Side-chain replacements in a minibinder for ribosomal protein bL9

The target is large ribosomal subunit protein bL9 from Planctomycetota.

Target sequence: MTTRKMRTPTFPRLPKGPNGGIQLMLIQNVEHLGKAGDVVEVKPGHANNYLLPEGLAIVATDHHKRMVDKHRAKLAEIEKQRLASLRQLADQLSKQSINVEANANDEGHLYGSVGATEIVSALKANGFTITSEQVRLEGVLKELGLYTVKIQLHQEVGTELKVWVVPTAAN

Starting binder sequence: MSHRERRRLARLGRLYLRFFRRAFRPVRTEGQLEAVKESAARSAEEVKEPAVRRVFLRAFRRAMREFRREARRTGRLQ

The predicted pose of the binder on its target:
């Protein structure tokens, strides 16, 4: 539990960040500021009178700042590629029509129902892996018919799927 | 073909016809009609038993003819 006190000389000509503060790299977690390894911008007083003298941070170099920026750019690119893949899947689903077989009486009312679980199973049989949480139904389907079912793949990616609830042929 | 098979196919035919009649009820535009036609064609391809597929398509064509006749009489289709 012993924290080593470290004094770093104050440099009057330290490069300022975008908001006029001093850029530091934290070497320990600092409550309400960040975790060890984070590059943060703080007021000169906070840096010079607390974070630096207490050994909680060191002056962030342009190298540290560039490394953090590169990492953030990589993460953004990965997310962009993931969203692009989901949009391709959404386009494929919007062109798809799947059958869900169900037992029905002579009036077309199902003895059971068709919900998200049954739709997920039919999608899997057609080569699509979708979770029940991604299927947006306002209840269960209780009649034979053609339905347009909303599929929410991601907060920003949604699509529609044509679902045919058809009579079971096996009986 | 057995008597039981004939009865099974007849039951399926009646269910498919009722099903398609309901599917056409909300159709108001030629675009919606084409969407139902395209979806039915894709759904028919998922039917593995040829005799059942033929019954499916026969019911679809009959419901389509009934829908088009009614649409012409009422001017409902745009």
């Amino acid at each position: 539990m012993t924290t080593r006190k470290m004094r770093t000389p104050t440099f009057p000509r330290l490069p300022k960040g975008p908001n006029g503060g001093i850029q530091l790299m934290l070497i320990q977690n600092v409550e309400h500021l960040g975790k060890a390894g984070d590059v943060v911008e703080v007021k000169p007083g906070h840096a010079n009178n607390y974070l630096l003298p207490e050994g909680l941070a060191i002056v962030a170099t342009d190298h540290h700042k560039r490394m953090v920026d590169k990492h953030r750019a990589k993460l953004a690119e990965i997310e962009k590629q993931r969203l692009a893949s989901l949009r391709q899947l959404a386009d494929q689903l919007s062109k798809q029509s799947i059958n869900v077989e169900a037992n029905a009486n002579d009036e077309g009312h199902l003895y059971g129902s068709v919900g998200a679980t049954e739709i997920v199973s039919a999608l899997k049989a057609n080569g699509f892996t979708i979770t029940s949480e991604q299927v947006r139904l306002e209840g269960v389907l209780k009649e034979l018919g053609l339905y347009t079912v909303k599929i929410q793949l991601h907060q920003e990616v949604g699509t529609e799927l044509k679902v045919w609830v058809v009579p079971t042929a096996a009986n | 073909m057995s008597h039981r098979e004939r009865r099974r196919l007849a039951r399926l035919g009646r269910l498919y016809l009722r099903f398609f009649r309901r599917a056409f009820r909300p159709v108001r535009t030629e675009g919606q009609l084409e969407a139902v036609k395209e979806s039915a064609a894709r759904s028919a391809e998922e039917v593995k038993e040829p005799a059942v597929r033929r019954v499916f398509l026969r019911a679809f064509r009959r419901a389509m003819r009934e829908f088009r006749r009614e649409a012409r009489r009422t001017g409902r289709l745009q």

All structures here are computer models, and all effects on binding are predicted by assessing those models rather than measured.

1. Problem: What happens when the binder's first helix takes two replacements, arginine 18 to lysine and arginine 22 to valine? Solution: The predicted effect is negative, so the starting design remains the running best. Binder Arg18 hydrogen-bonds to the backbone of target Asp106 and rests against Glu107, while binder Arg22 bonds to that glutamate's backbone. The variant has no reliable modelled placement. Arginine's reach may suit this acidic loop, though neither replacement is tested alone.

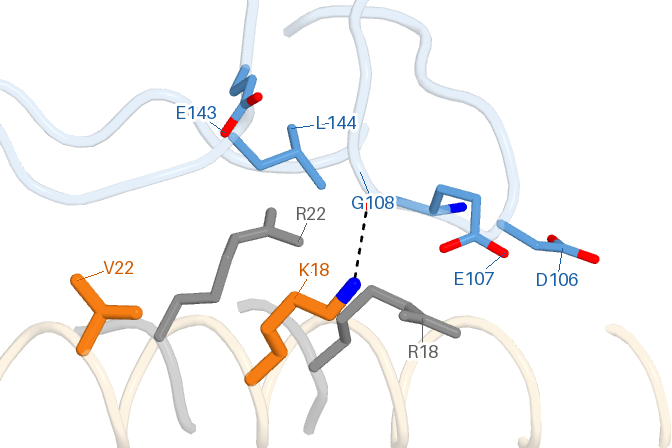
Arginine 18 to lysine and arginine 22 to valine, with old side chains gray, new ones orange, and target residues including Asp106 and Glu107 blue. In every panel, a dashed line is a polar contact in that particular model; a bond that most other predictions lack is treated as absent in the text.

2. Problem: How does the binder fare with arginine 18 to histidine in helix 1 and valine 36 to tyrosine in helix 2? Solution: The pair has a negative predicted effect, and its docking is uncertain. Histidine is shorter than arginine and mostly uncharged, so it may miss target Asp106. Binder Val36 only grazes target Trp164, and a bulky tyrosine could crowd that spot.

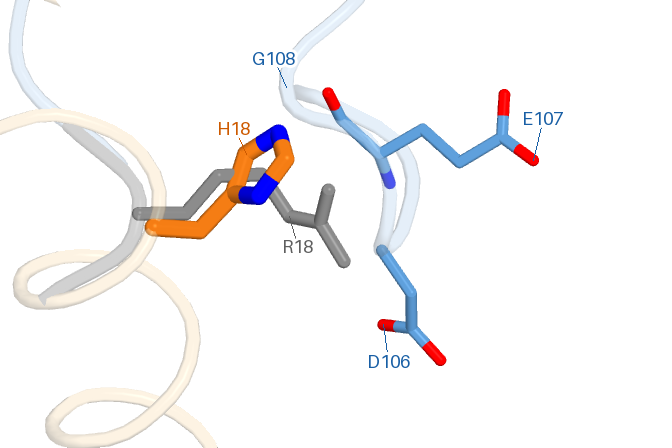
Arginine 18 to histidine, overlaid on the earlier pose beside target Asp106, Glu107 and Gly108.

3. Problem: What follows from leucine 15 to phenylalanine and phenylalanine 20 to tyrosine in helix 1, plus glutamate 46 to aspartate in helix 2? Solution: The prediction is negative. In the running best, Leu15 lies against target Asp106 and Pro167, Phe20 against target Trp164, and Glu46 against target Ile98 and Asn99. With three sites altered and no trustworthy model of the complex, the cause stays open.

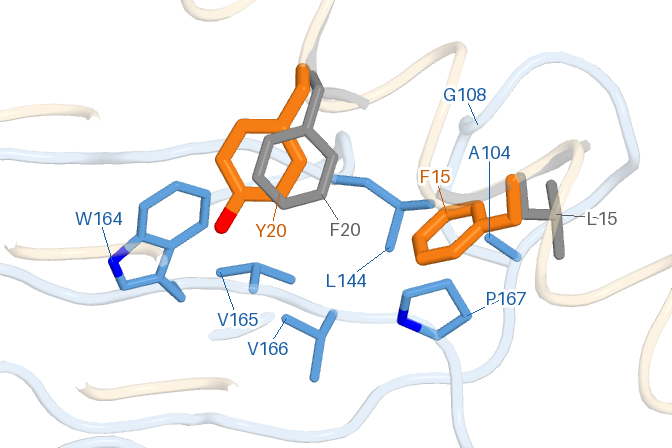
Leucine 15 to phenylalanine and phenylalanine 20 to tyrosine, overlaid on the earlier pose near target Leu144, Trp164 and Pro167.

4. Problem: What does glutamate 46 to aspartate do alone? Solution: Its predicted effect is neutral, and it is not kept. Binder Glu46 contacts target Ile98 and Asn99 and hydrogen-bonds to the latter's backbone, whereas the shorter aspartate merely brushes Asn99. Glutamate's contacts apparently bring little net benefit, which points to the helix 1 replacements as the likelier trouble in variant 3.

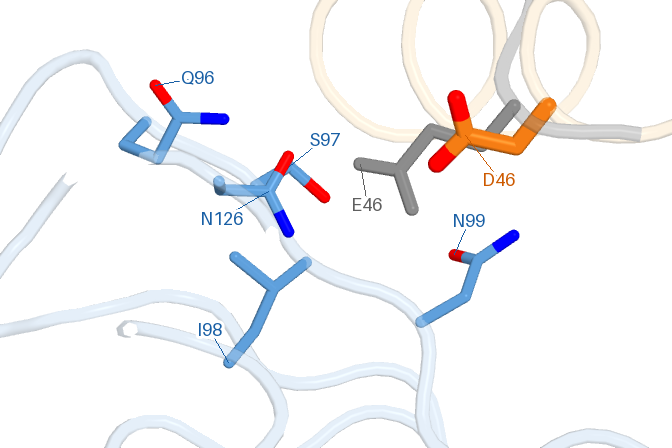
Glutamate 46 to aspartate, with target Ser97, Ile98 and Asn99.

5. Problem: What is the effect of tyrosine 16 to methionine in helix 1? Solution: It is predicted to be negative. Binder Tyr16 sits against target Pro167, and with methionine the binder cannot be placed with confidence. Aromatic rings stack well on proline, so a flexible chain probably makes a poor substitute for that flat face.

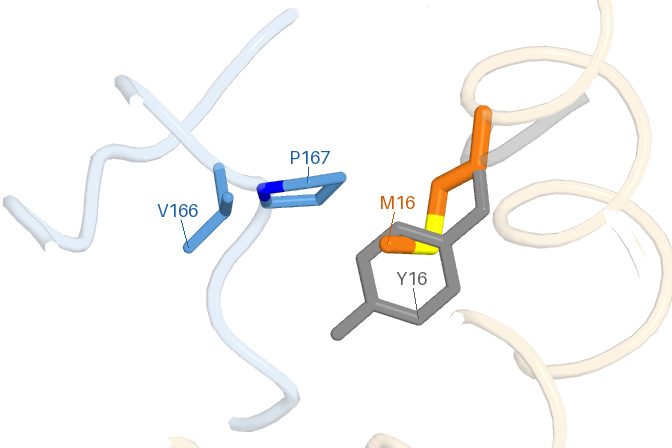
Tyrosine 16 to methionine beside target Val166 and Pro167.

6. Problem: How does helix 2 take valine 36 to serine with alanine 40 to glutamate? Solution: The computed effect is negative, with no dependable bound arrangement. Binder Ala40 nestles against target Trp164, which binder Val36 just reaches. Polar groups beside that largely nonpolar ring, especially a partly buried charge, could be costly.

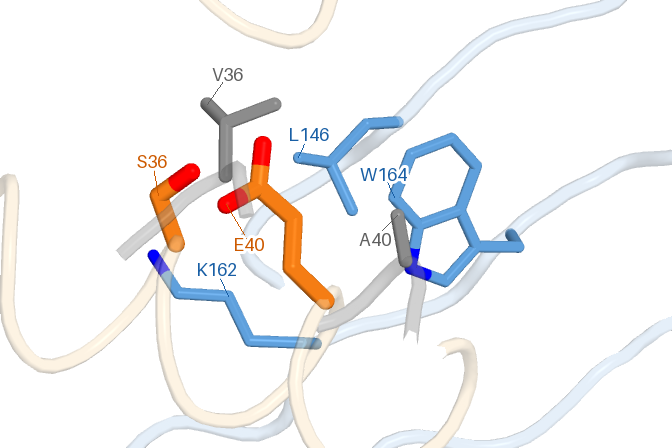
Alanine 40 to glutamate and valine 36 to serine, overlaid on the earlier pose with target Leu146, Lys162 and Trp164.

7. Problem: What comes of leucine 15 to asparagine together with arginine 18 to lysine? Solution: A negative effect is predicted. Both original binder residues meet target Asp106, and Leu15 also covers target Pro167. The variant's contacts are unresolved, but asparagine offers less nonpolar surface and lysine fewer hydrogen-bonding options, and either might matter.

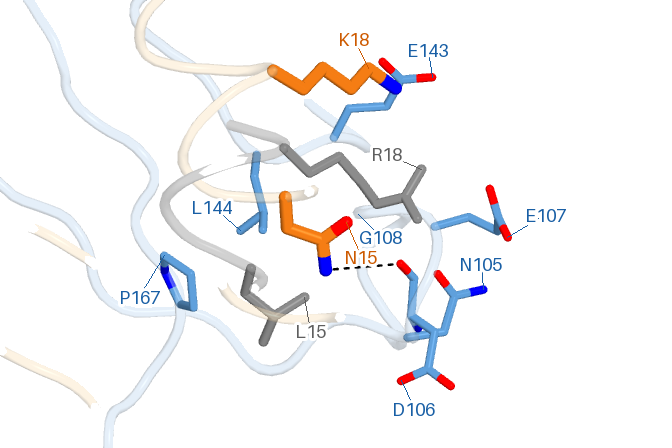
Leucine 15 to asparagine and arginine 18 to lysine, with target Asp106, Glu107 and Pro167.

8. Problem: What about leucine 12 to tyrosine, earlier in helix 1? Solution: This replacement has a negative predicted effect. Binder Leu12 touches target Ala169, in the loop beyond Pro167, whereas the tyrosine variant finds no convincing position on the target. The longer, rigid ring may fit poorly against that loop.

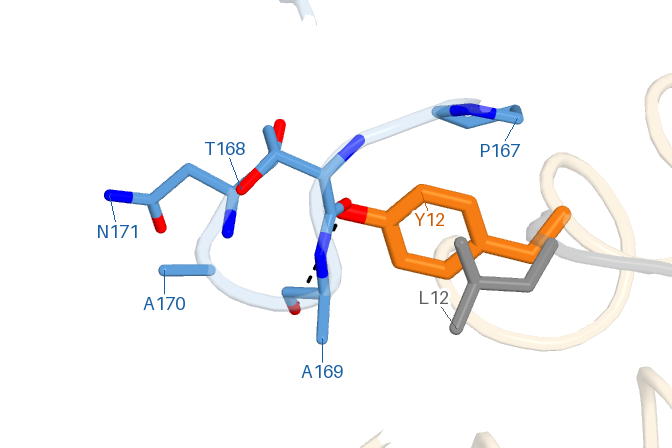
Leucine 12 to tyrosine near target Pro167, Thr168 and Ala169.

9. Problem: How do leucine 15 to asparagine, serine 43 to threonine and glutamate 46 to histidine act together? Solution: Their predicted effect is negative, and the starting design stays the running best. Binder Ser43, in helix 2, hydrogen-bonds to target Asn99 and abuts target Trp164, perhaps leaving little room for threonine's methyl group. However, the complex is too uncertain to inspect, and the other two replacements could equally be responsible.

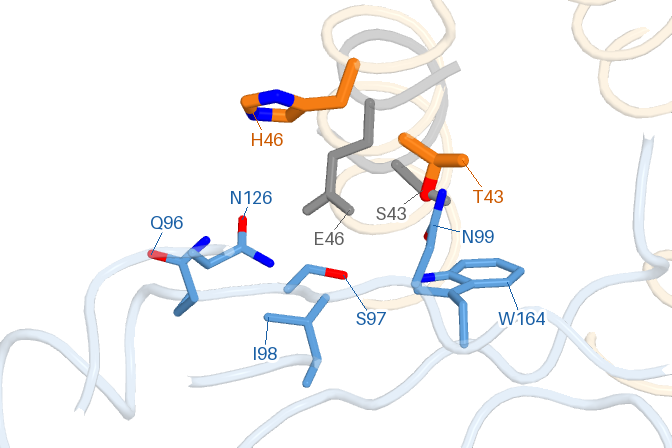
Glutamate 46 to histidine and serine 43 to threonine, overlaid on the earlier pose with target Ser97, Asn99 and Trp164.

10. Problem: What does glutamate 46 to glutamine do alone? Solution: The predicted effect is strongly positive, and this variant becomes the running best. Binder Gln46 still lies against target Ile98 and Asn99, but now hydrogen-bonds to the backbone of both Ser97 and Asn99. Elsewhere, binder Tyr16 gains contact with target Val166, and binder Arg18 loses its bond to target Asp106. An amide can donate as well as accept hydrogen bonds, whereas charged glutamate and aspartate only accept, which plausibly explains glutamine's fit along this strand.

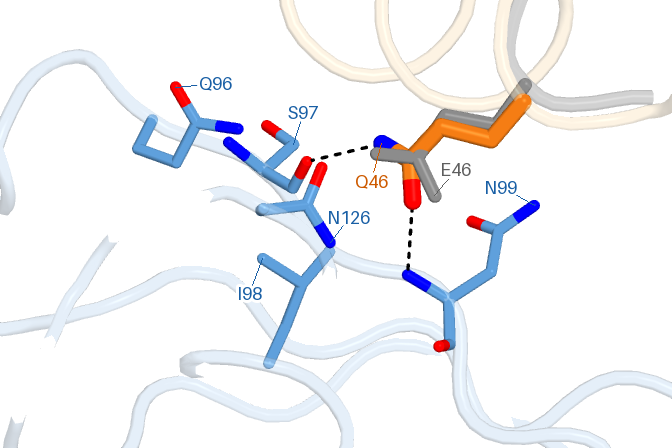
Glutamate 46 to glutamine, with target Ser97, Ile98 and Asn99.

11. Problem: With Gln46 in place, what follows from arginine 22 to lysine in helix 1 and arginine 42 to glutamine in helix 2? Solution: The prediction is positive, and both join the running best. By now binder Arg22 forms a salt bridge with target Glu143 and a hydrogen bond to the backbone of target Leu144, and lysine preserves both. Binder Gln42 keeps arginine's bond to the backbone of target Lys95, and adds packing and a backbone bond at target Ser97. The visible gain is at position 42, but the pair cannot be separated.

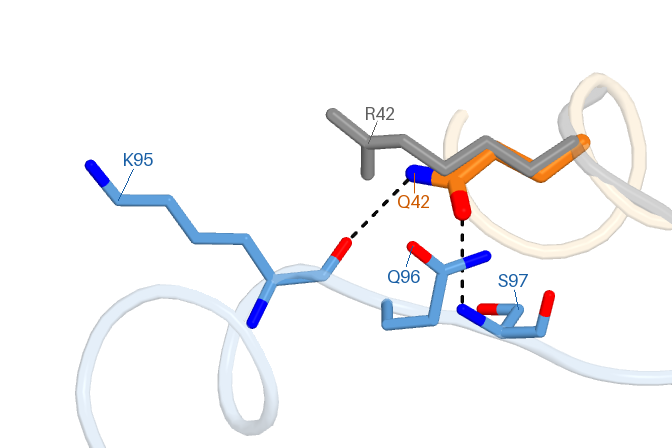
Arginine 42 to glutamine beside target Lys95, Gln96 and Ser97.

12. Problem: How does the binder respond to leucine 12 to serine with arginine 18 to histidine? Solution: The modelled effect is negative, so neither is kept. Binder Leu12 now leans on target Pro167, while serine makes no lasting contact. Binder His18 bonds to the backbone of target Glu107, the residue arginine lay against, and binder Lys22 loses its bond to target Leu144. Less nonpolar cover on the proline and less positive charge near the acidic loop may both contribute.

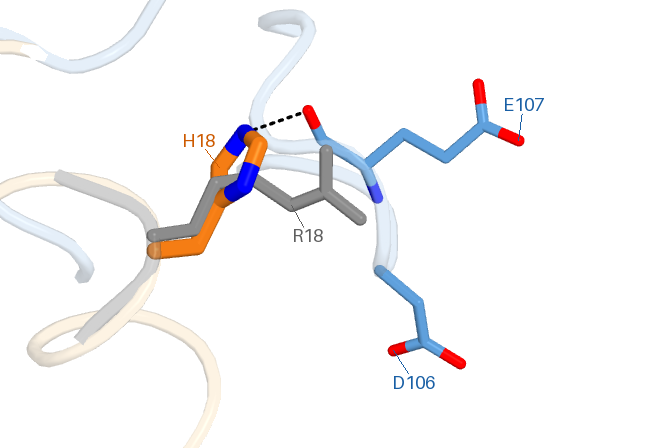
Arginine 18 to histidine beside target Asp106 and Glu107.

13. Problem: What results from arginine 18 to asparagine, phenylalanine 19 to tryptophan and glutamine 46 to glutamate? Solution: A strongly negative effect is predicted, with no credible docking. Binder Phe19, in helix 1, fits among target Leu144, Gly145, Trp164 and Val166, where tryptophan may be too large. Asparagine may also fall short of target Glu107. Returning to Glu46 undoes the large gain of variant 10 and probably accounts for part of the drop.

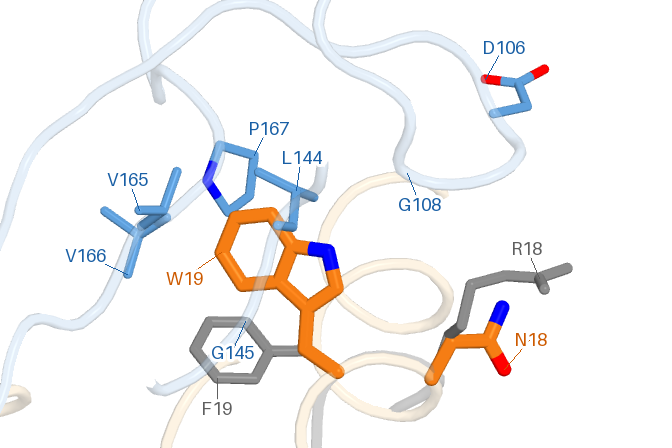
Phenylalanine 19 to tryptophan and arginine 18 to asparagine, overlaid on the earlier pose near target Asp106, Leu144 and Val166.

14. Problem: What happens with one replacement in each helix: phenylalanine 19 to methionine, lysine 37 to leucine and phenylalanine 56 to methionine? Solution: The predicted effect is positive, and all three enter the running best. Binder Met19 meets the same target residues as phenylalanine, perhaps adapting to them more easily. Binder Lys22 gains a hydrogen bond to target Tyr147, and target Trp164 picks up binder Ala23 while losing binder Ala40. Positions 37 and 56 have no persistent target contact before or after, but could act through the binder's fold, so no single replacement earns the credit.

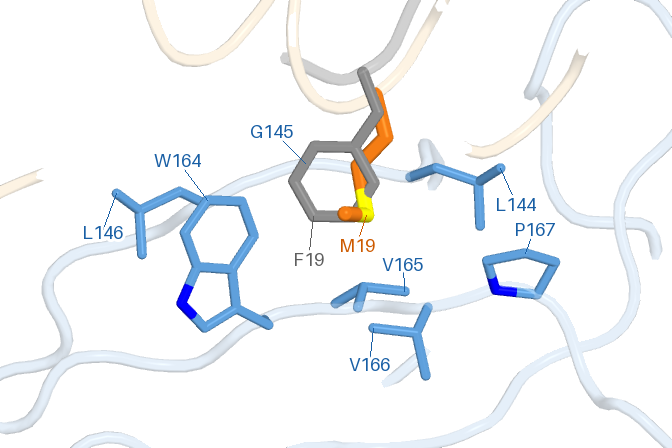
Phenylalanine 19 to methionine among target Leu144, Gly145, Trp164 and Val166.

15. Problem: How does helix 1 take leucine 15 to aspartate, tyrosine 16 to alanine and phenylalanine 20 to isoleucine? Solution: Together they give a negative prediction and are dropped. Binder Asp15 keeps target Pro167 but loses leucine's contacts with target Asp106 and Leu144. Binder Ala16 and Ile20 only skim target Pro167 and Trp164, respectively. The salt bridge from binder Arg11 to target Asp106 disappears, as does the bond from binder Lys22 to target Tyr147. A new contact between binder Ala23 and target Leu146 seems too little to compensate.

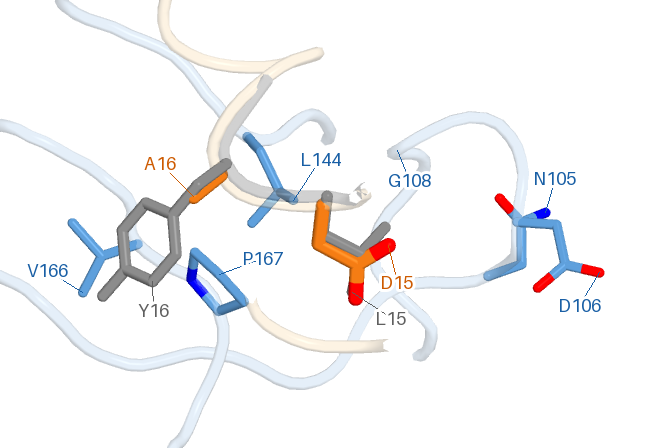
Leucine 15 to aspartate and tyrosine 16 to alanine, with target Asp106, Leu144, Val166 and Pro167.

16. Problem: What comes of methionine 19 to arginine with glutamine 42 to isoleucine? Solution: The computed effect is strongly negative, and the binder's placement becomes unreliable. Arginine would bring a charge into the nonpolar patch around target Leu144 and Val166, while isoleucine's side chain cannot hydrogen-bond to the backbone of target Lys95 or Ser97. Charge burial is a plausible cause, though this pair does not isolate it.

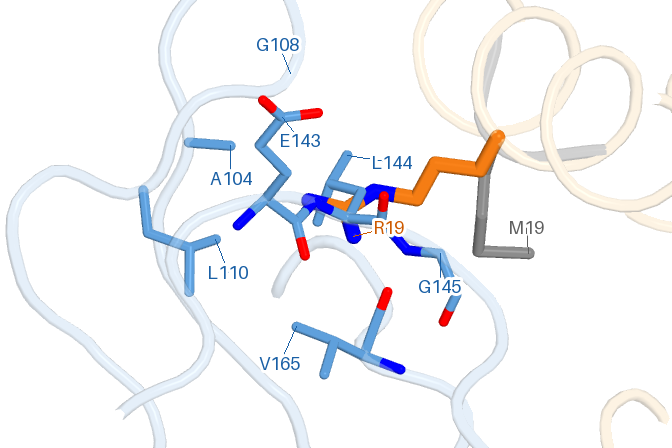
Methionine 19 to arginine, overlaid on the earlier pose near target Glu143, Leu144 and Gly145.

17. Problem: What is the effect of serine 39 to alanine in helix 2? Solution: The prediction is neutral, and serine stays. Alanine gives up the hydroxyl's bonds to target Ser97 and Trp164, but its backbone bonds to both, and it touches target Leu146 as well as Trp164. Binder Gln42 rearranges around target Gln96 and Ser97, and binder Val52 leaves target Ala169. Gains and losses appear to balance.

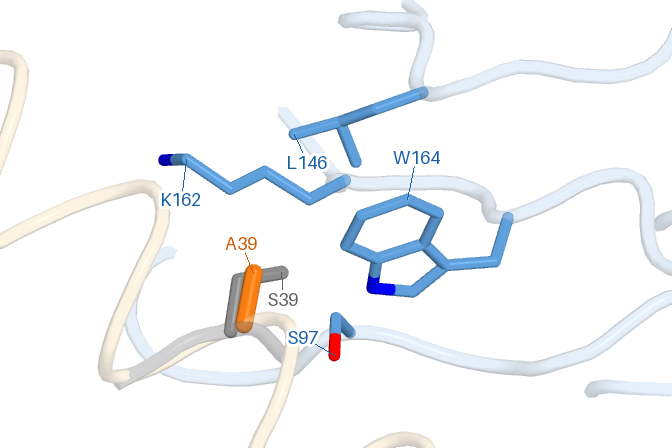
Serine 39 to alanine, with target Ser97, Leu146 and Trp164.

18. Problem: What does glutamine 42 to leucine do alone? Solution: Predicted binding is essentially unchanged, so glutamine stays. Leucine still rests on target Ser97 but loses both bonds to the target backbone. Meanwhile binder Ala40 regains target Trp164, and binder Val52 loses target Ala169. Those hydrogen bonds therefore look dispensable, making Arg19 the likelier culprit in variant 16, although isoleucine need not behave like leucine.

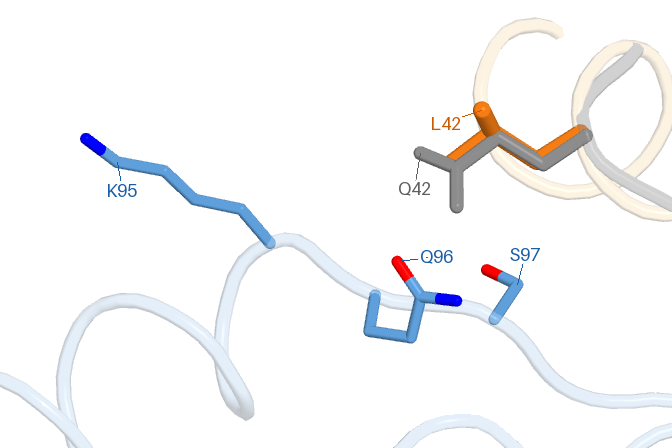
Glutamine 42 to leucine beside target Lys95, Gln96 and Ser97.

The best design overall is variant 14, with a confidently modelled interface and a strongly positive predicted effect relative to the start. It carries Met19, Lys22, Leu37, Gln42, Gln46 and Met56.

Final binder sequence: MSHRERRRLARLGRLYLRMFRKAFRPVRTEGQLEAVLESAAQSAEQVKEPAVRRVMLRAFRRAMREFRREARRTGRLQ

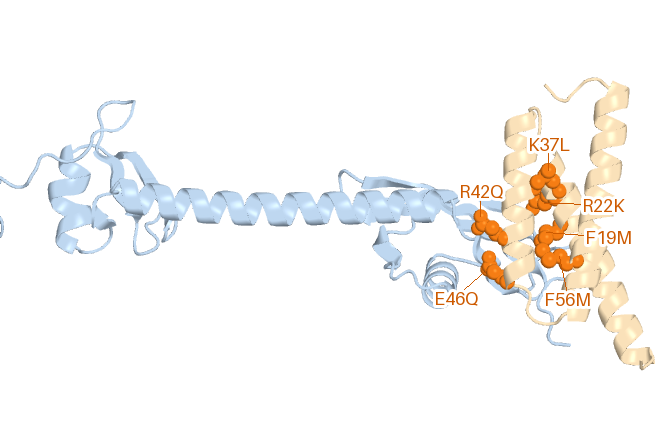
The final complex, with the target pale blue, the binder pale orange, and side chains that differ from the start as orange spheres.

The predictions favor a binder whose second helix hydrogen-bonds along the target strand from Ser97 to Asn99. Glutamine at binder position 46 is the clearest preference, well ahead of either acidic residue, with Ser43 bonding alongside it. Positions 39 and 42 are more forgiving, accepting alanine and leucine, respectively.

On the first helix, the predictions favor nonpolar or aromatic side chains (Leu12, Leu15, Tyr16, Met19 and Phe20) over the target surface formed by Leu144, Trp164, Val166 and Pro167. Around them, positively charged binder Arg11, Arg18 and Lys22 pair with target Asp106, Glu107 and Glu143, respectively.

Single replacements argue against tyrosine at binder position 12 and methionine at 16. With less certainty, the combined variants argue against arginine or tryptophan at 19, shorter side chains at 18, polar ones at 12 or 15, and a charge at 40 beside target Trp164.